User: The target is the bacterial recombination protein RecR: MNSIDKLTEIFAKFPGIGPRQAKRFVYYILSRNGNFVSDLIRAVESLKKEITQCAECLRFFPKNGSSHSLCSICSNTERDTSMLMVVPRDIDLEAVERSGSYKGLYFVLGGSLPILEKEPEKKIRLHELEKIIKKHEKNLKEVILAMNANSEGENTADFIRDKYKGSTYVISELGRGLSTGAELEYADPETLKSAFLHRTK
The starting design is an 82-residue minibinder: SVVERYRRRAERVVRARGDKGLLILFERLPGGRVPKYPLSVEERDPELSEEEAIRRVRRFLRRHPNVIAFVDFGGRLVYIEP

Computed backbone of the complex, before any changes:
Amino acid sequence: MNSIDKLTEIFAKFPGIGPRQAKRFVYYILSRNGNFVSDLIRAVESLKKEITQCAECLRFFPKNGSSHSLCSICSNTERDTSMLMVVPRDIDLEAVERSGSYKGLYFVLGGSLPILEKEPEKKIRLHELEKIIKKHEKNLKEVILAMNANSEGENTADFIRDKYKGSTYVISELGRGLSTGAELEYADPETLKSAFLHRTK
Amino acid sequence: SVVERYRRRAERVVRARGDKGLLILFERLPGGRVPKYPLSVEERDPELSEEEAIRRVRRFLRRHPNVIAFVDFGGRLVYIEP
Repeated sequence: MNSIDKLTEIFAKFPGIGPRQAKRFVYYILSRNGNFVSDLIRAVESLKKEITQCAECLRFFPKNGSSHSLCSICSNTERDTSMLMVVPRDIDLEAVERSGSYKGLYFVLGGSLPILEKEPEKKIRLHELEKIIKKHEKNLKEVILAMNANSEGENTADFIRDKYKGSTYVISELGRGLSTGAELEYADPETLKSAFLHRTK
Repeated sequence: SVVERYRRRAERVVRARGDKGLLILFERLPGGRVPKYPLSVEERDPELSEEEAIRRVRRFLRRHPNVIAFVDFGGRLVYIEP
């Protein structure tokens, strides 16, 4: 296996990237002059060195030279600890945070759950979700399921709702339908604000 | 019938994928129209029994009435009702 093939295989592991597009990236890299390759390598190394994972919400965030285990959201005492929004990915969290409409805490689920998945703990961060809910259970009044508007997102929301039904807190979902195929990442701020305000219980 | 139109579309998906044991979901459109593409296509783990697969799909459909579902059980395409 030559280096073109090897790097193609690596890139093909990226979400939404097939073998053809992966190979295009490899040839693009080969065609660059100057500092592009060295800058890319340096940025990837810096990423792994500078970014850590929050012990509570599991979002990735910059260390900023500190040994703190909590991100700037989880450590912010002005955040409303009575609300927890469950999102699939860090990018979805960023979209909601940018909207400015939500003042509670987040949890990054790390994926979504297919309907016929036999090992859900391999697809989503179930143990970690249990931990953050248990940590805040005395104050928690609402868990907001902000899954993508697709079948896996709806199934994931169903699974979590079933797992935690009968709890002391309300479980709600952001408004959307299966037909949209929408991801939180691509929604504009006003759309997310409306979805939050009109969330269903 | 409307279900048979969806079944024909699901059969095309099975042929195109070449896989066996697929779950195929469609959005139910007004007027008996059939969407060109499914909402999702999911592979069924062969170790998951037919009974358990049907049970899970029925549970999903009861919460999502705008969805039509077919499961391919090794060449036998089954329409699942809530």
Where do they meet?

Model: The site spans RecR's P114 to K118 loop, a helix from S151 to D162, and a loop around T180. Residues numbered above 100 here are the target's; the rest are the binder's.

Binder residues L23, R44, L48 and R56 surround L116, while E42 hydrogen-bonds to the backbone of I115 and L116. On binder helix 2, F60 lies against I115, S151, E154 and N155, and R63 and H64 meet the target helix's acidic side chains. All structures and effects here are computed, and none is measured.

User: What do E42->K, E47->K and L48->I do?

Model: Predicted binding is weaker. On strand 2, K42 trades the backbone hydrogen bonds for a salt bridge with E152. In the following loop, K47 loses the salt bridge to K118. I48 reaches more of the target loop, apparently without compensating. The start remains the incumbent, the best design so far.

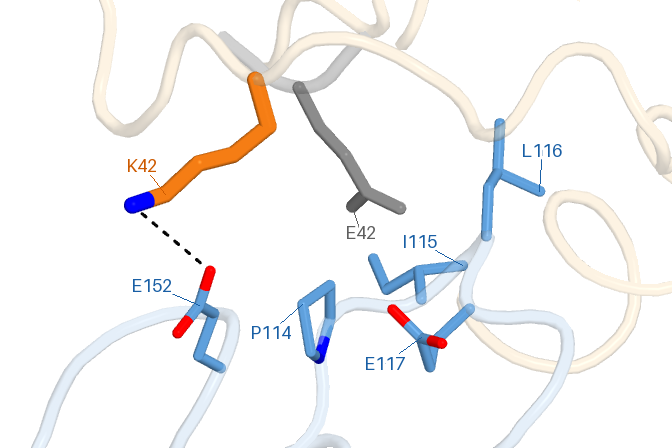
E42->K beside target P114 to E117 and E152, with the old side chain gray, the new orange and target residues blue. In every panel, a dashed line is a polar contact in that particular model; the discussion ignores those that don't recur across predictions.

User: What about E42->R, D45->S and F60->Y?

Model: Predicted affinity is much lower. R42 also leaves the target loop for E152. S45 hydrogen-bonds to the L116 backbone and Y60 to E154, but the ring's N155 contact and E47's salt bridge disappear. The new polar contacts seem poor replacements.

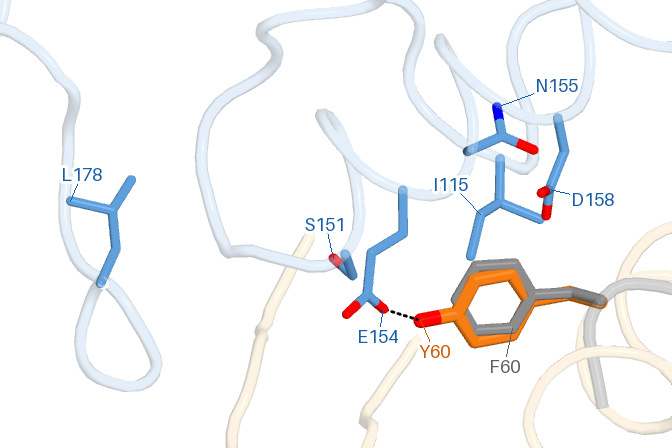
F60->Y with target I115, S151, E154 and N155.

User: And L25->A, L48->N and V57->A?

Model: The predicted effect is strongly negative, and the binder cannot be reliably placed. Originally L48 rests against L116, while L25 on strand 1 grazes I115 and V57 on helix 2 grazes L116. Smaller or polar replacements may strip hydrophobic support from both interface and fold.

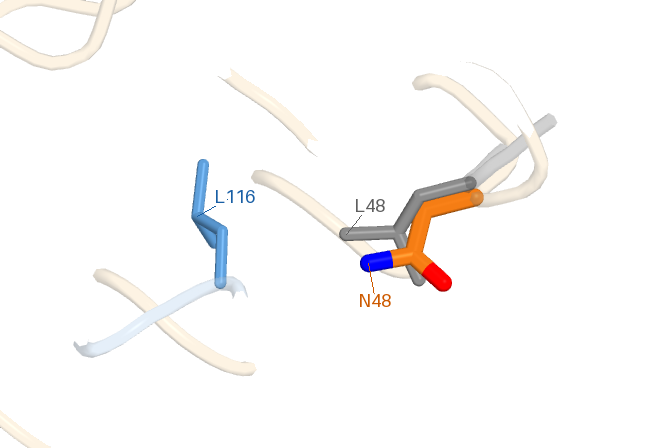
L48->N near target L116, overlaid on the incumbent's pose.

User: How do F60->H, R63->H and H64->N fare?

Model: This design is expected to be a much weaker binder. H60 keeps only I115, H63 loses the salt bridges to D158 and D162, and N64 loses the hydrogen bond to D158. Helix 2 probably needs both a hydrophobic ring and a positive charge, which mostly neutral histidine supplies poorly.

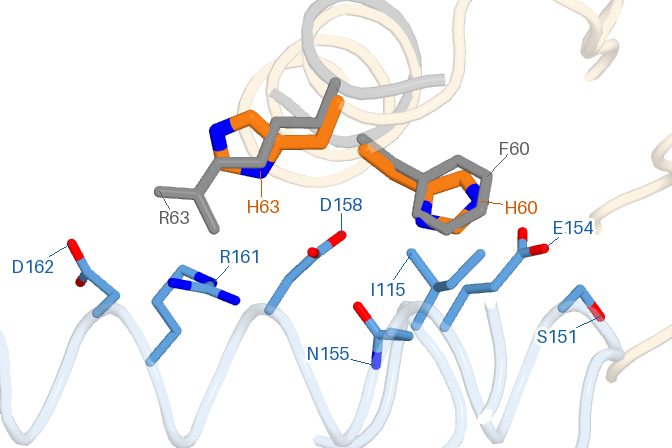
F60->H and R63->H with target I115, E154, D158 and D162.

User: What happens with E42->K, L48->F and F60->L?

Model: Predicted binding is far weaker. No dependable complex emerges, so the new contacts are unknown. The mutations disturb E42's backbone bonds, L48's fit against L116 and F60's broad contact together, leaving no single culprit.

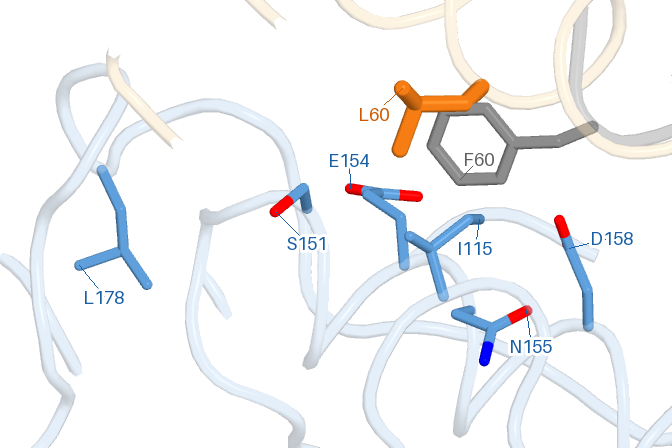
F60->L with target I115, S151, E154 and N155.

User: And D45->R, L48->I and F60->L?

Model: The combination is predicted to be very harmful, again without a trustworthy placement. D45 lies against K118, where arginine could be repelled. F60->L recurs, suggesting that leucine cannot fill the ring's space, though it is not tested alone.

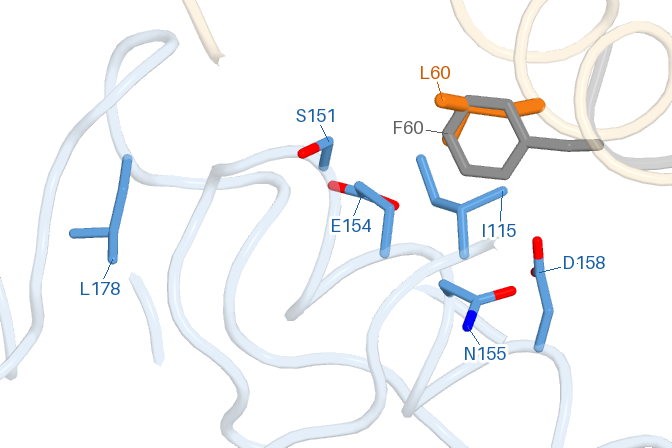
F60->L amid target I115, S151, N155 and D158.

User: What do L39->W, S40->N and F60->V give?

Model: Much lower predicted affinity, with the binding geometry unresolved. On strand 2, L39 originally touches L178 and S40 hydrogen-bonds to S151. Larger residues might fit poorly there, and valine is probably too short to span F60's contacts.

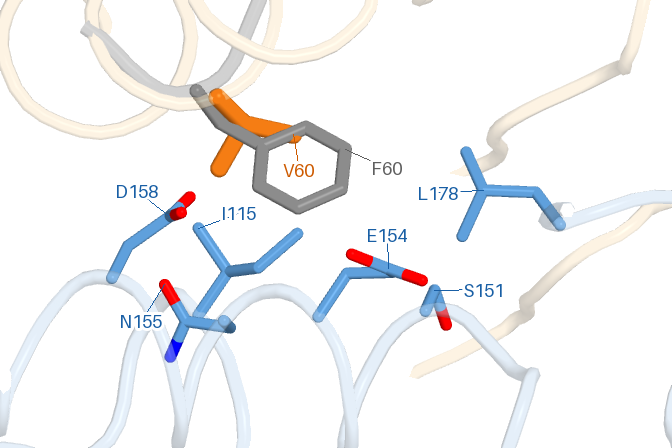
F60->V overlaid on the incumbent's pose, near target I115, S151, E154 and N155.

User: How about L23->G, R44->F and E47->V?

Model: The predicted effect is negative. F44 preserves contact with L116, but G23 gives up most of leucine's packing against I115 and L116, and V47 cannot pair with K118's charge. L25 now meets I115, which apparently does not cover the losses.

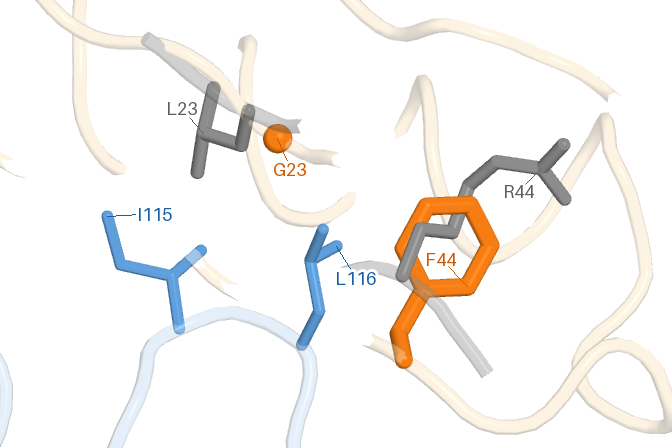
L23->G and R44->F with target I115 and L116.

User: What follows from L25->I, E42->Y and L48->I?

Model: A much weaker binder is expected. I25 stays peripheral and I48 touches L116 through K118, but Y42 turns toward S151 and E152, abandoning the loop backbone. That loss is a plausible cause, since a carboxylate is well suited to accepting hydrogen bonds from backbone amides.

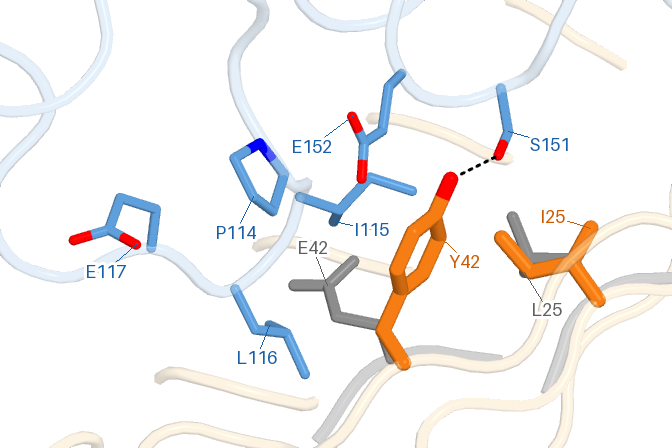
E42->Y and L25->I with target P114 to E117, S151 and E152.

User: And L48->R, F60->S and R63->D?

Model: Predicted affinity is far lower, and no convincing arrangement is found. Hydrophobic partners of L116 and I115 become polar, and D63 would put a negative charge by D158 and D162, likely turning attraction into repulsion.

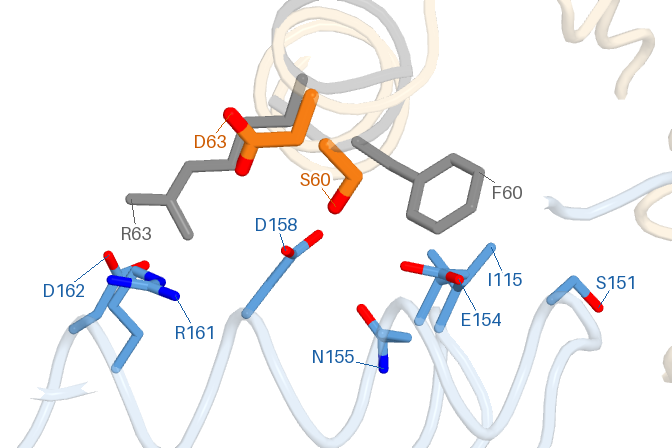
F60->S and R63->D overlaid on the incumbent's pose, near target I115, D158 and D162.

User: What about E27->R, R44->Y and D72->N?

Model: Predicted binding is stronger. On strand 1, E27's contact with S179 gives way to R27 brushing T180. Y44 lies against L116 as arginine does, and position 72 on strand 3 has no lasting target contact either way. These contacts do not explain the gain, although a ring may suit L116 better. All three mutations carry forward in the new incumbent.

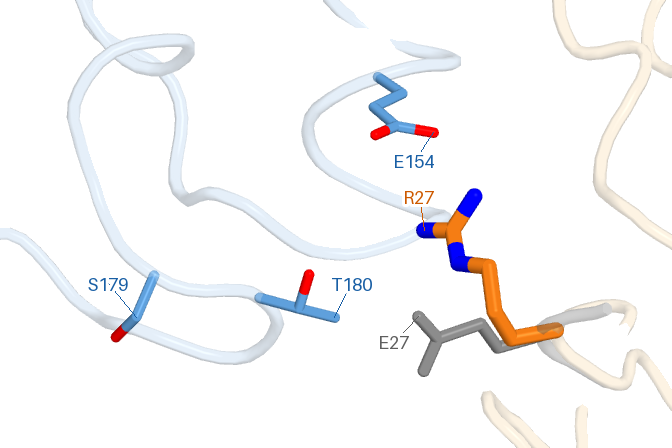
E27->R with target E154, S179 and T180.

User: On that incumbent, what do E42->K, R56->H and F60->Y do?

Model: They are predicted to be harmful. K42 again swaps the loop for E152, and Y60 gains a hydrogen bond to E154 while losing N155. The shorter H56 only skims L116 and loses arginine's hydrogen bond to the E117 backbone. D45's salt bridge with K118 also goes, so the hold on the loop probably loosens.

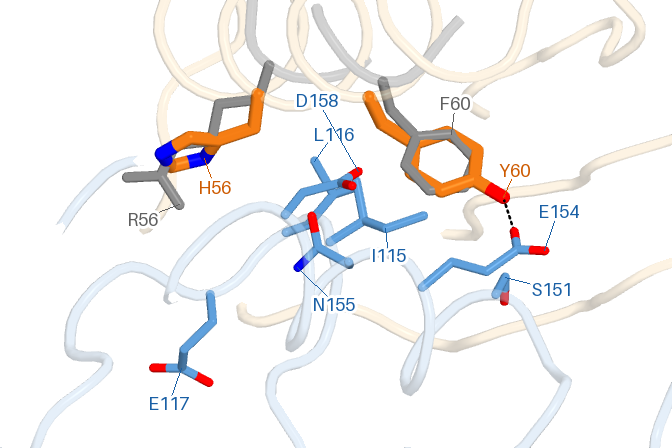
F60->Y and R56->H with target I115 to E117, E154 and N155.

User: And L25->V, E42->L and D45->E?

Model: The predicted effect is strongly negative. V25 gains contact with S151, but L42, whose side chain cannot hydrogen-bond, moves to E152. E45 loses K118 despite keeping its charge, so side-chain length may matter there.

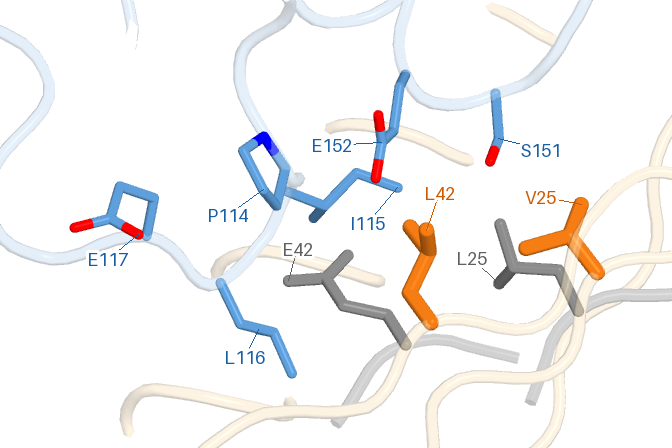
E42->L and L25->V with target P114 to E117, S151 and E152.

User: How do S40->Y, L48->E and H64->F fare?

Model: Predicted binding is much weaker, leaving the binder's position uncertain. F64 cannot reproduce histidine's hydrogen bond to D158, E48 would put a charge against hydrophobic L116, and Y40 may crowd S151.

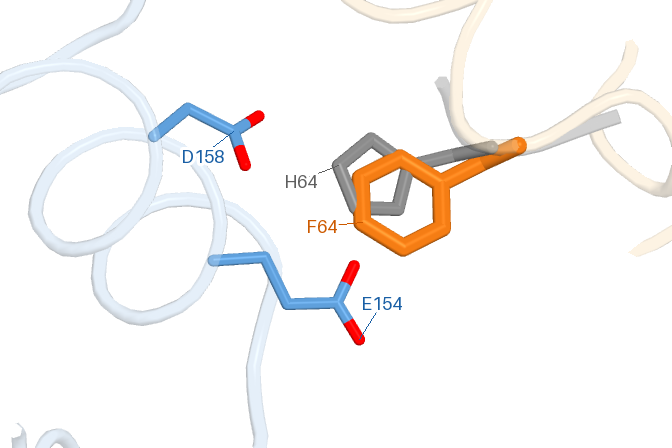
H64->F overlaid on the incumbent's pose, near target E154 and D158.

User: What about P38->L, S40->E and A53->V?

Model: Predicted affinity is higher, so these mutations join the incumbent. E40 keeps serine's hydrogen bond to S151 and adds packing and a bond to its backbone, plausibly because a carboxylate suits the start of a helix. L38 on strand 2 now brushes G181, and V53 on helix 2 offers L116 a larger hydrophobic partner. Elsewhere, R27 gains contact with N150 and a salt bridge to E154, and L29 meets T180. No mutation can be credited alone.

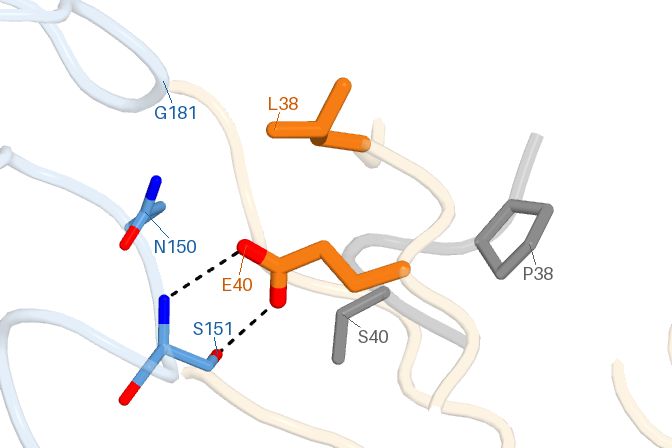
S40->E and P38->L with target N150, S151 and G181.

User: Which design is best overall?

Model: The one carrying E27->R, P38->L, S40->E, R44->Y, A53->V and D72->N: SVVERYRRRAERVVRARGDKGLLILFRRLPGGRVPKYLLEVEEYDPELSEEEVIRRVRRFLRRHPNVIAFVNFGGRLVYIEP
It is expected to be a much stronger binder than the start, and its interface is confidently modelled.

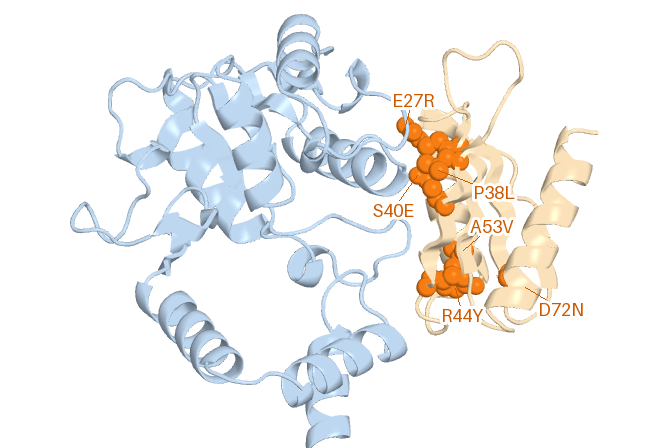
The final complex, with the target pale blue, the binder pale orange and side chains changed from the start as orange spheres.

User: What does this target want from a binder?

Model: The predictions favor a hydrophobic cradle for I115 and L116, built from L23, Y44, L48 and V53. Around it, E42 and R56 hydrogen-bond to the loop backbone, and acidic D45 and E47 pair with K118. Along the target helix, they favor phenylalanine at 60, hydrogen bonding from E40 and H64, and arginines at 27 and 63 facing E154, D158 and D162.

They disfavor replacing E42, even for a salt bridge to E152, as well as changing F60 or L48, shrinking the cradle, or removing R63's charge. Since mutations always come in groups, each positional preference is an inference.